Variants of a nanobody against a bacterial plasmid stabilization protein

The target was a bacterial plasmid stabilization protein: MDIFNVRMTQAATDDLEDISDKLREQIISDIRSLSINPFPSRSGIKKLKGFKPPLYRLRSGDYRVLYRIENNTVTIMRAIDRKELERIIKRLKL

The starting nanobody, numbered sequentially along its chain, was: DVQLVESGGGLVQPGGSLRLSCAASGFTISLRVMGWFRQAPGKEREFIGAINWIGGTTYYAISERGRFTISRDNSKNTLYLQMNSLRPEDTAVYYCAASKGDFTNEFREESFKYWGQGTLVTVSS

In silico complex, binder last:
Amino acid sequence: MDIFNVRMTQAATDDLEDISDKLREQIISDIRSLSINPFPSRSGIKKLKGFKPPLYRLRSGDYRVLYRIENNTVTIMRAIDRKELERIIKRLKL
Amino acid sequence: DVQLVESGGGLVQPGGSLRLSCAASGFTISLRVMGWFRQAPGKEREFIGAINWIGGTTYYAISERGRFTISRDNSKNTLYLQMNSLRPEDTAVYYCAASKGDFTNEFREESFKYWGQGTLVTVSS
Repeated sequence: MDIFNVRMTQAATDDLEDISDKLREQIISDIRSLSINPFPSRSGIKKLKGFKPPLYRLRSGDYRVLYRIENNTVTIMRAIDRKELERIIKRLKL
Repeated sequence: DVQLVESGGGLVQPGGSLRLSCAASGFTISLRVMGWFRQAPGKEREFIGAINWIGGTTYYAISERGRFTISRDNSKNTLYLQMNSLRPEDTAVYYCAASKGDFTNEFREESFKYWGQGTLVTVSS
């Protein structure tokens, strides 16, 4: 039973369209788990420090799914390689 | 670039079955809400049903009464509409449609950005 509505931004859609079909399907499957529980109560989900509003990260293989939670809605912001995430976080905190 | 092409329409007798296909190019259907609509002569375009990008959950208009089934084949980037127990009232041009990148809980025409040209289904003796 889905508790949260999951939606995807255009940026996240664009990110996923650049990924191979097999990896994309796995990432979508992992994203589905966020409709049940998007909070850091399991391995693979972390709250990223320094963001307002809070920004969360779901691990899916070598990819990281960035999302926000507002009321009962999970908004997928980006789906990017872990190395790219490290670079983006460094840039944003500058 | 973005194109939706419906096929599989034709003439079928009442009580018959028909499977419509919608081949998509220029985008990935598993990242969209995909829907089927139809328009009978002289009537407004009518929502039939949709399939959600996450988990493949399907939603149908109550008027279908369980006769239609939406499915997709992500490897072929193709959406399907299986229509059973067809009636003359099902005669219409059938359209597939794709949402923008955003998911919505509303399945109104305004929520869908891309549309196919339609395929005609005629149900007649």

Every structure and every effect on binding described here was computed, not measured.

The first variant put aspartate in place of Thr28, histidine in place of Gly101 and glutamate in place of Asp102. Thr28 had rested on the target's Arg24, Gly101 had grazed its Met8 to Gln10 and Thr13, and Asp102 had formed a salt bridge with its Arg7. The predicted verdict was a loss against the starting template. No reliable pose emerged to explain it.

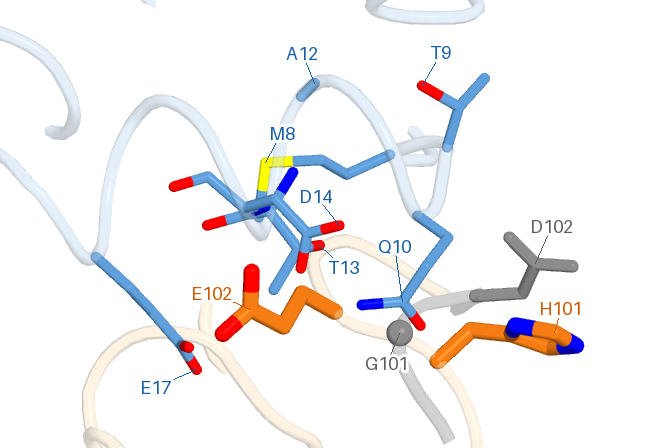
Glutamate for Asp102 and histidine for Gly101, overlaid on the earlier pose near target Met8, Gln10 and Thr13, with old side chains gray, new ones orange and target residues blue. Throughout, dashed lines are the polar contacts of just the one model drawn; the description keeps to bonds found in a majority of the models.

Next came leucine in place of Ile54, aspartate in place of Gly55 and proline in place of Phe107. Ile54 had lain against the target's Val6, Ile31 and Arg32, Gly55 had brushed that arginine, and Phe107 had lacked a stable partner. Predicted recognition was greatly improved, and this variant became the template. Leu54 kept the same partners, Asp55 settled against target Arg32, and binder Phe103 gained a backbone hydrogen bond with target Met8. An acid beside the arginine may have outweighed repulsion from nearby target Asp2, though no change was tested alone.

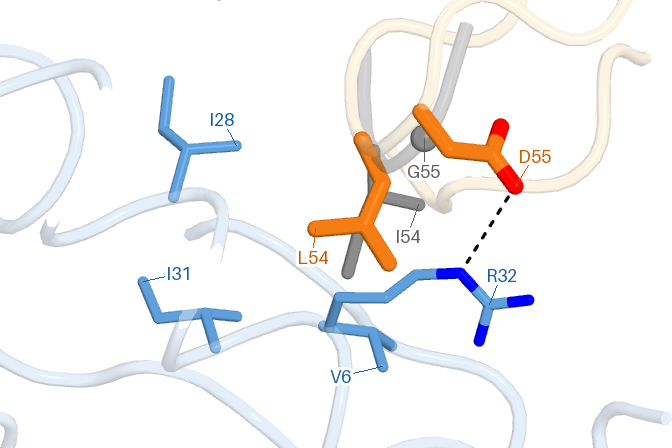
Leucine for Ile54 and aspartate for Gly55, with target Val6, Ile31 and Arg32.

The third variant had lysine in place of Phe27, phenylalanine in place of Asn105 and threonine in place of Glu106. Phe27 and Glu106 had skimmed target Glu17 and Asn5, respectively, while Asn105 had hydrogen-bonded to the backbone of target Val6 through both backbone and side chain. The binder was expected to hold on far more loosely than the template. Its placement was uncertain, but phenylalanine cannot supply the amide's hydrogen bond.

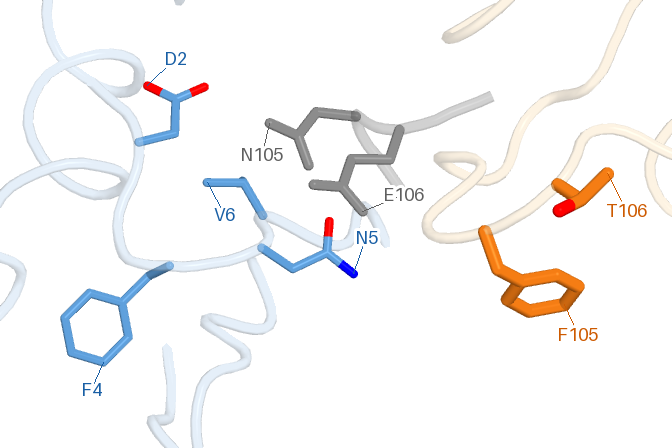
Phenylalanine for Asn105 and threonine for Glu106, overlaid near target Asn5 and Val6.

Methionine in place of Asp102 was then paired with phenylalanine in place of Asn105, the partner of target Val6. Asp102 had engaged the target's Arg7, Thr9 and Gln10 backbone. The modelled complex weakened sharply and had no dependable pose. Losing two polar anchors was a plausible cause.

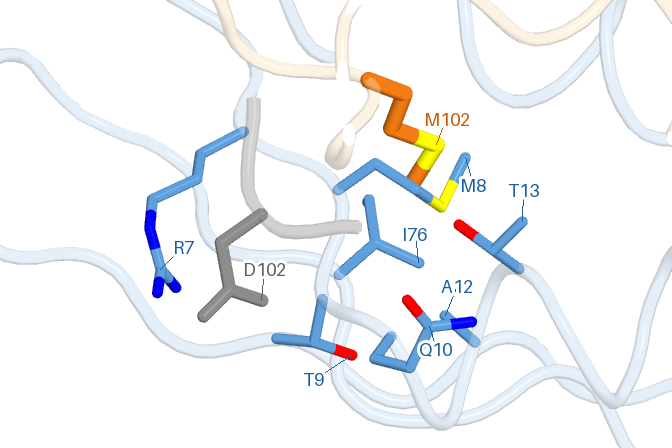
Methionine for Asp102, overlaid near target Arg7, Thr9 and Gln10.

Leucine in place of Trp53 came with tryptophan in place of Phe103. Trp53 had covered the target's Val6, Met8 and Ile28, and Phe103 had also leaned on that methionine. The computed verdict was a large loss. The geometry was unresolved, though leucine may have been too small for this hydrophobic patch.

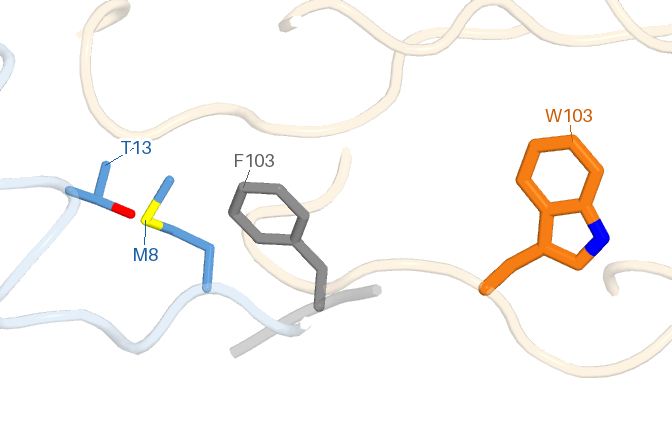
Tryptophan for Phe103, overlaid near target Met8 and Thr13.

The sixth variant put serine in place of Thr104, which had touched target Arg7, and leucine in place of Asn105, which had bonded to target Val6. Predicted recognition was much poorer than the template's, with no trustworthy pose. Leucine is roughly asparagine's size, suggesting that polarity mattered, although threonine's lost methyl could also have contributed.

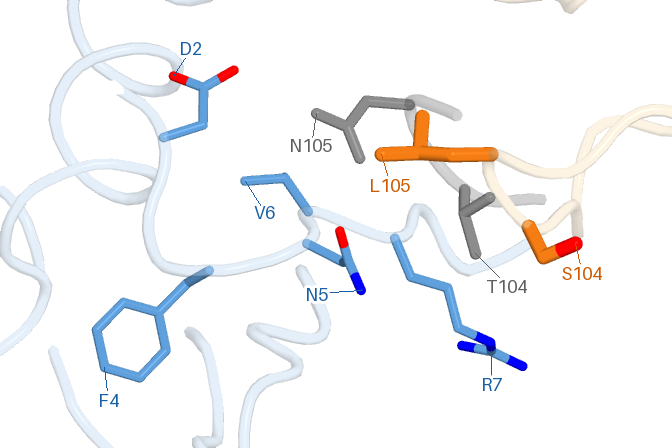
Leucine for Asn105 and serine for Thr104, with target Val6 and Arg7.

Then came tyrosine in place of Trp53, leucine in place of Gly101 and lysine in place of Thr104. The old residues had, respectively, covered the target's hydrophobic patch, grazed its Met8 to Gln10 stretch and met its Arg7. The expected hold was far looser. No pose was convincing, but crowding at binder position 101 or a lysine facing the arginine could have been costly.

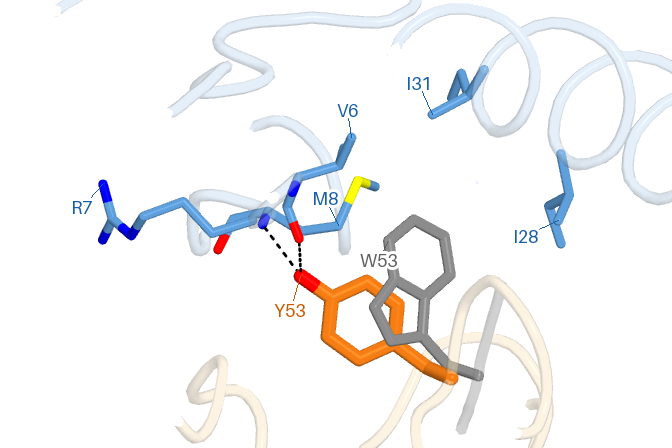
Tyrosine for Trp53, with target Val6, Met8 and Ile28.

The eighth variant carried arginine in place of Ser30, tryptophan in place of Phe103 and aspartate in place of Glu106. Ser30 had lightly touched target Arg24 and Ile28, Phe103 had held target Met8, and Glu106 had skimmed target Asn5. The modelled complex weakened greatly. Arg30 formed a salt bridge with target Glu25, and Trp103 kept target Met8 while reaching Thr13. However, binder Leu31 and Leu54 lost target Ile28 and Ile31, respectively, and that hydrophobic packing was perhaps worth more than the additions.

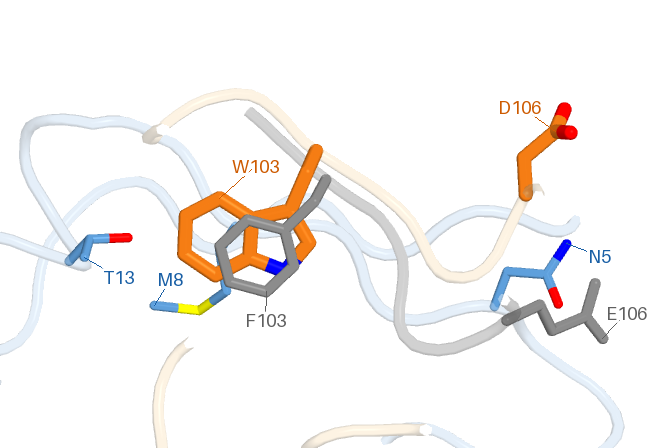
Tryptophan for Phe103 and aspartate for Glu106, with target Asn5, Met8 and Thr13.

Next were serine in place of Thr28 and tyrosine in place of both Leu31 and Phe103. Thr28 had bonded to target Glu17 and touched Arg24, Leu31 had nestled among target Thr13, Leu16, Glu17, Arg24 and Ile28, and Phe103 had held target Met8. The predicted verdict was a gain, making this the template. The pose shifted: Tyr31 kept all those partners but Glu17, Tyr103 had no lasting contact, and binder Leu54 and Asp55 lost some packing. New contacts from binder Lys100 to target Gln10 and Thr13, and from the Trp53 backbone to target Arg32, may have compensated.

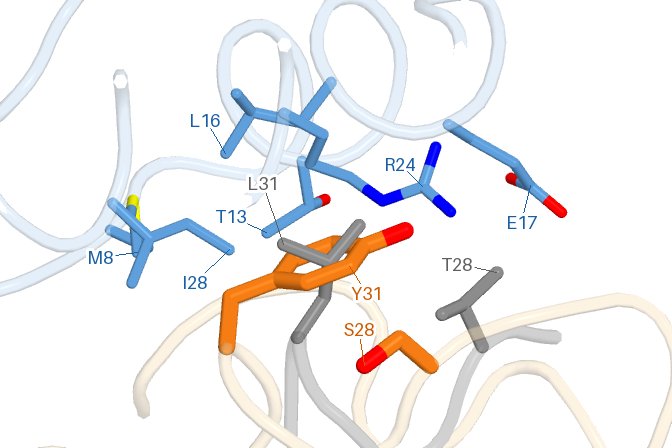
Tyrosine for Leu31 and serine for Thr28, with target Leu16, Glu17 and Arg24.

The tenth variant put threonine in place of Ser28, which had grazed target Arg24, and isoleucine in place of Tyr31, which had lain against target Thr13, Leu16, Arg24 and Ile28. Computed recognition was far poorer than the new template's. Without a reliable pose, a poor fit of beta-branched isoleucine against these helices remained a guess.

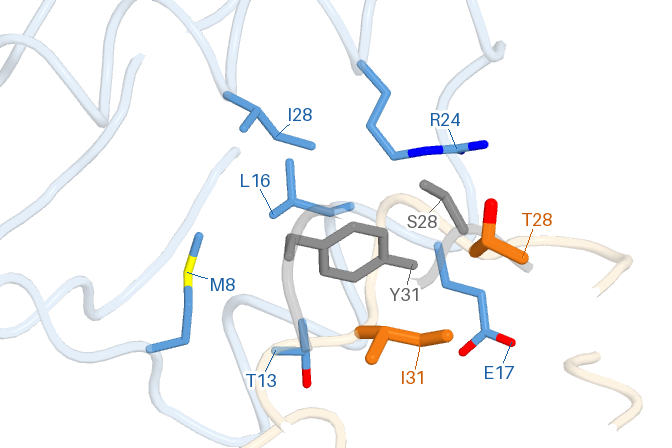
Isoleucine for Tyr31 and threonine for Ser28, overlaid near target Leu16, Arg24 and Ile28.

Phenylalanine in place of Tyr31 was combined with tryptophan in place of Leu54 and arginine in place of Tyr114. Tyr31 had contacted the target's helices, Leu54 its Val6 and Arg32, and Tyr114 its Glu17. The binder was predicted to hold on much more loosely. It could not be placed with confidence, leaving the cause open.

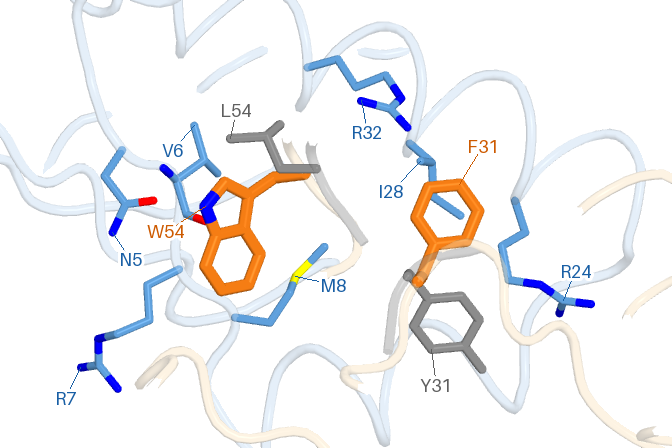
Phenylalanine for Tyr31 and tryptophan for Leu54, overlaid near target Val6, Ile28 and Arg32.

The twelfth variant had arginine in place of Ser28, beside target Arg24, and serine in place of Asp102, which in this template had touched target Arg7 and bonded to the Met8 backbone. The modelled complex weakened markedly, with no settled pose. Repulsion between arginines and loss of the carboxylate were both possible reasons.

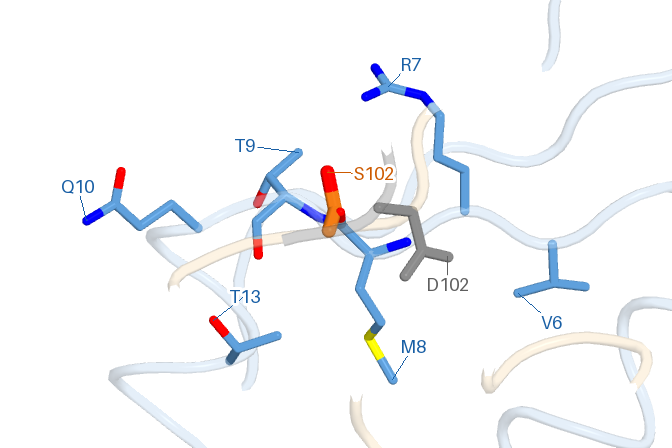
Serine for Asp102, overlaid near target Arg7 and Met8.

Leucine in place of Tyr31 followed, with glycine in place of Lys113. Tyr31 had sat against the target's helices, and Lys113 had formed salt bridges with its Asp14 and Glu17. The computed verdict was a large gain, and this became the template. The pose shifted again, giving up those bridges and the Lys100 contacts. Leu31 met target Leu16, Glu17, Arg24 and Ile28, while binder Ser28 gained hydrogen bonds to that glutamate and arginine. The smaller leucine may have let CDR1 seat better, though glycine's flexibility could also have helped.

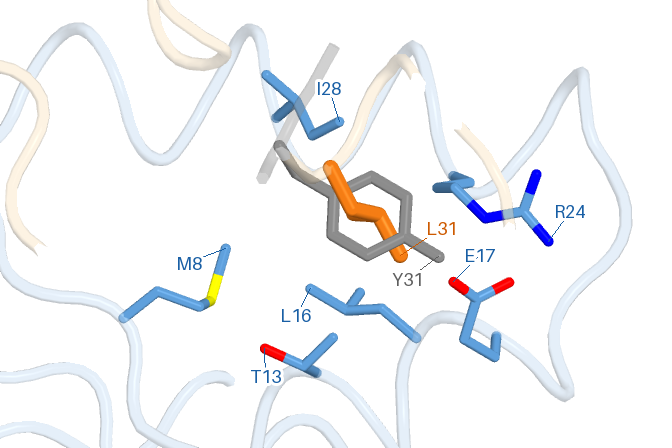
Leucine for Tyr31, with target Leu16, Glu17, Arg24 and Ile28.

The next variant put isoleucine in place of Trp53, which had covered target Val6, Met8 and Ile31, and serine in place of Asp102, which had engaged target Arg7, Thr9 and Gln10. Predicted recognition fell far below the template's. In a shifted pose, Ile53 made only a backbone hydrogen bond to target Arg32, Ser102 met target Met8 and Thr9, and binder Ser28 lost its hydrogen bonds. The new contacts apparently could not replace those bonds, the aromatic packing and the salt bridge.

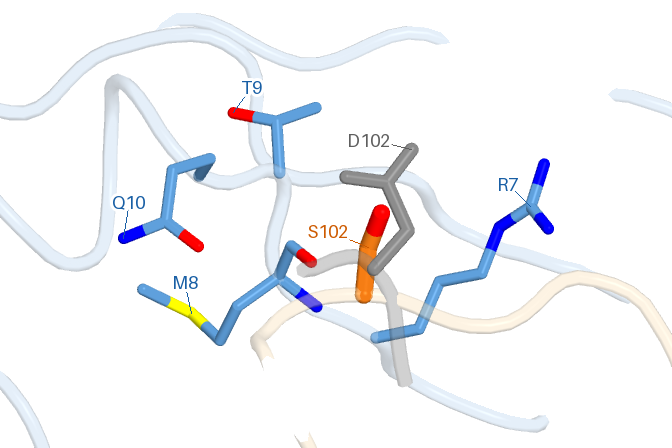
Serine for Asp102, with target Arg7, Met8 and Thr9.

Then came proline in place of Leu31, asparagine in place of Leu54 and leucine in place of Tyr103. Leu31 had lain on the target's helices, Leu54 on its Val6, Ile31 and Arg32, and Tyr103 on its Met8. The expected hold was far looser. The binder adopted a different pose in which none of the three kept steady contact, plausibly because several hydrophobic anchors were altered together.

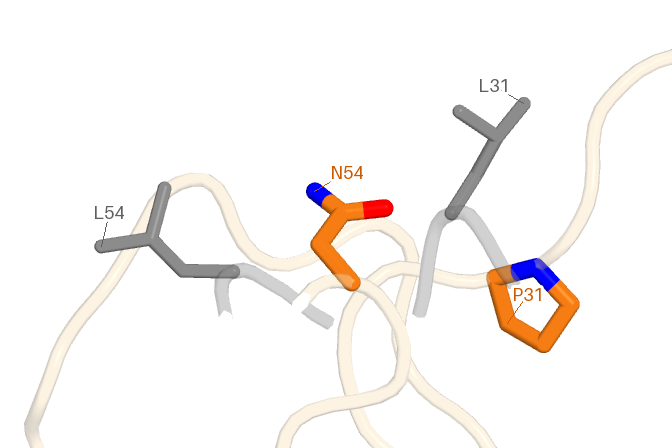
Proline for Leu31 and asparagine for Leu54, with the old binder overlaid on the new pose and no target residue near enough to draw.

Another variant had tyrosine in place of both Trp53 and Asn105, which had respectively covered the target's hydrophobic patch and bonded to its Val6 backbone. The modelled complex weakened severely and lacked a credible pose. This matched earlier variants at both positions without separating their effects.

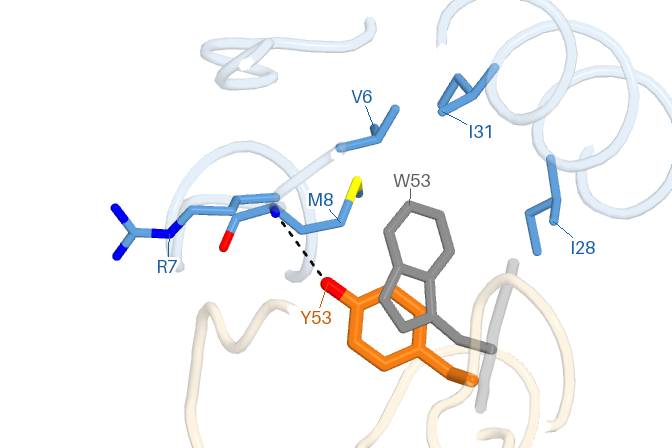
Tyrosine for Trp53, with target Val6, Met8 and Ile31.

Valine in place of Leu54 was paired with histidine in place of Tyr103. Leu54 had touched target Val6, Ile31 and Arg32, and Tyr103 had held target Met8. The predicted verdict was a large loss. His103 preserved the methionine contacts, but Val54 no longer reached target Ile31, and binder Asp102 lost its bond to target Gln10. Valine may simply have been too short.

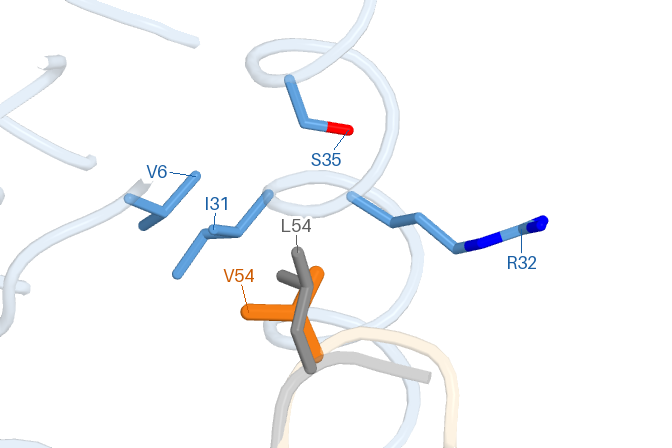
Valine for Leu54, with target Val6, Ile31 and Arg32.

The best design was therefore the thirteenth variant, predicted to bind far better than the start. It carried forward Ser28, Leu54, Asp55, Tyr103, Pro107 and Gly113: DVQLVESGGGLVQPGGSLRLSCAASGFSISLRVMGWFRQAPGKEREFIGAINWLDGTTYYAISERGRFTISRDNSKNTLYLQMNSLRPEDTAVYYCAASKGDYTNEPREESFGYWGQGTLVTVSS

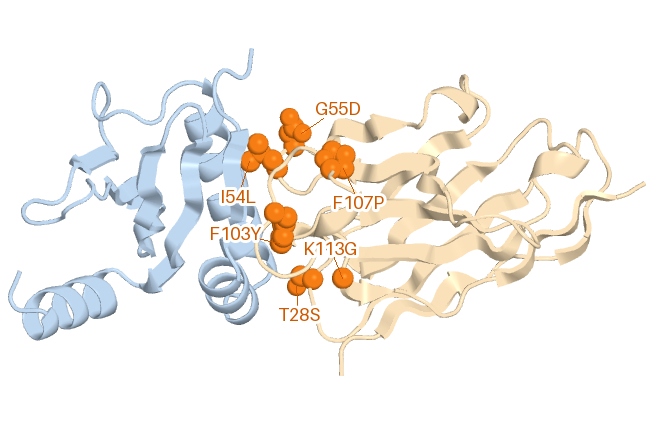
The final complex, with the target pale blue, the binder pale orange and side chains differing from the start as orange spheres.

The predictions favored a binder with hydrophobic side chains against the target's helices and adjoining strand, and hydrogen bonds along that strand's backbone. In CDR1, that meant leucine at 31, with a small hydroxyl residue at 28 and the binder's Arg32 engaging target Glu17. In CDR2, it meant tryptophan at 53 and leucine at 54 over target Val6, Met8 and Ile31, with aspartate at 55 beside target Arg32. In CDR3, they favored glycine at 101, aspartate at 102 and threonine at 104 around target Arg7 to Gln10, tyrosine or phenylalanine at 103 on target Met8, and asparagine at 105 for the backbone of target Val6. Because changes always came in groups, these preferences were inferences. The predictions consistently disfavored variants that shrank Trp53, replaced Asp102 or Asn105, or made Leu54 shorter, polar or much bulkier.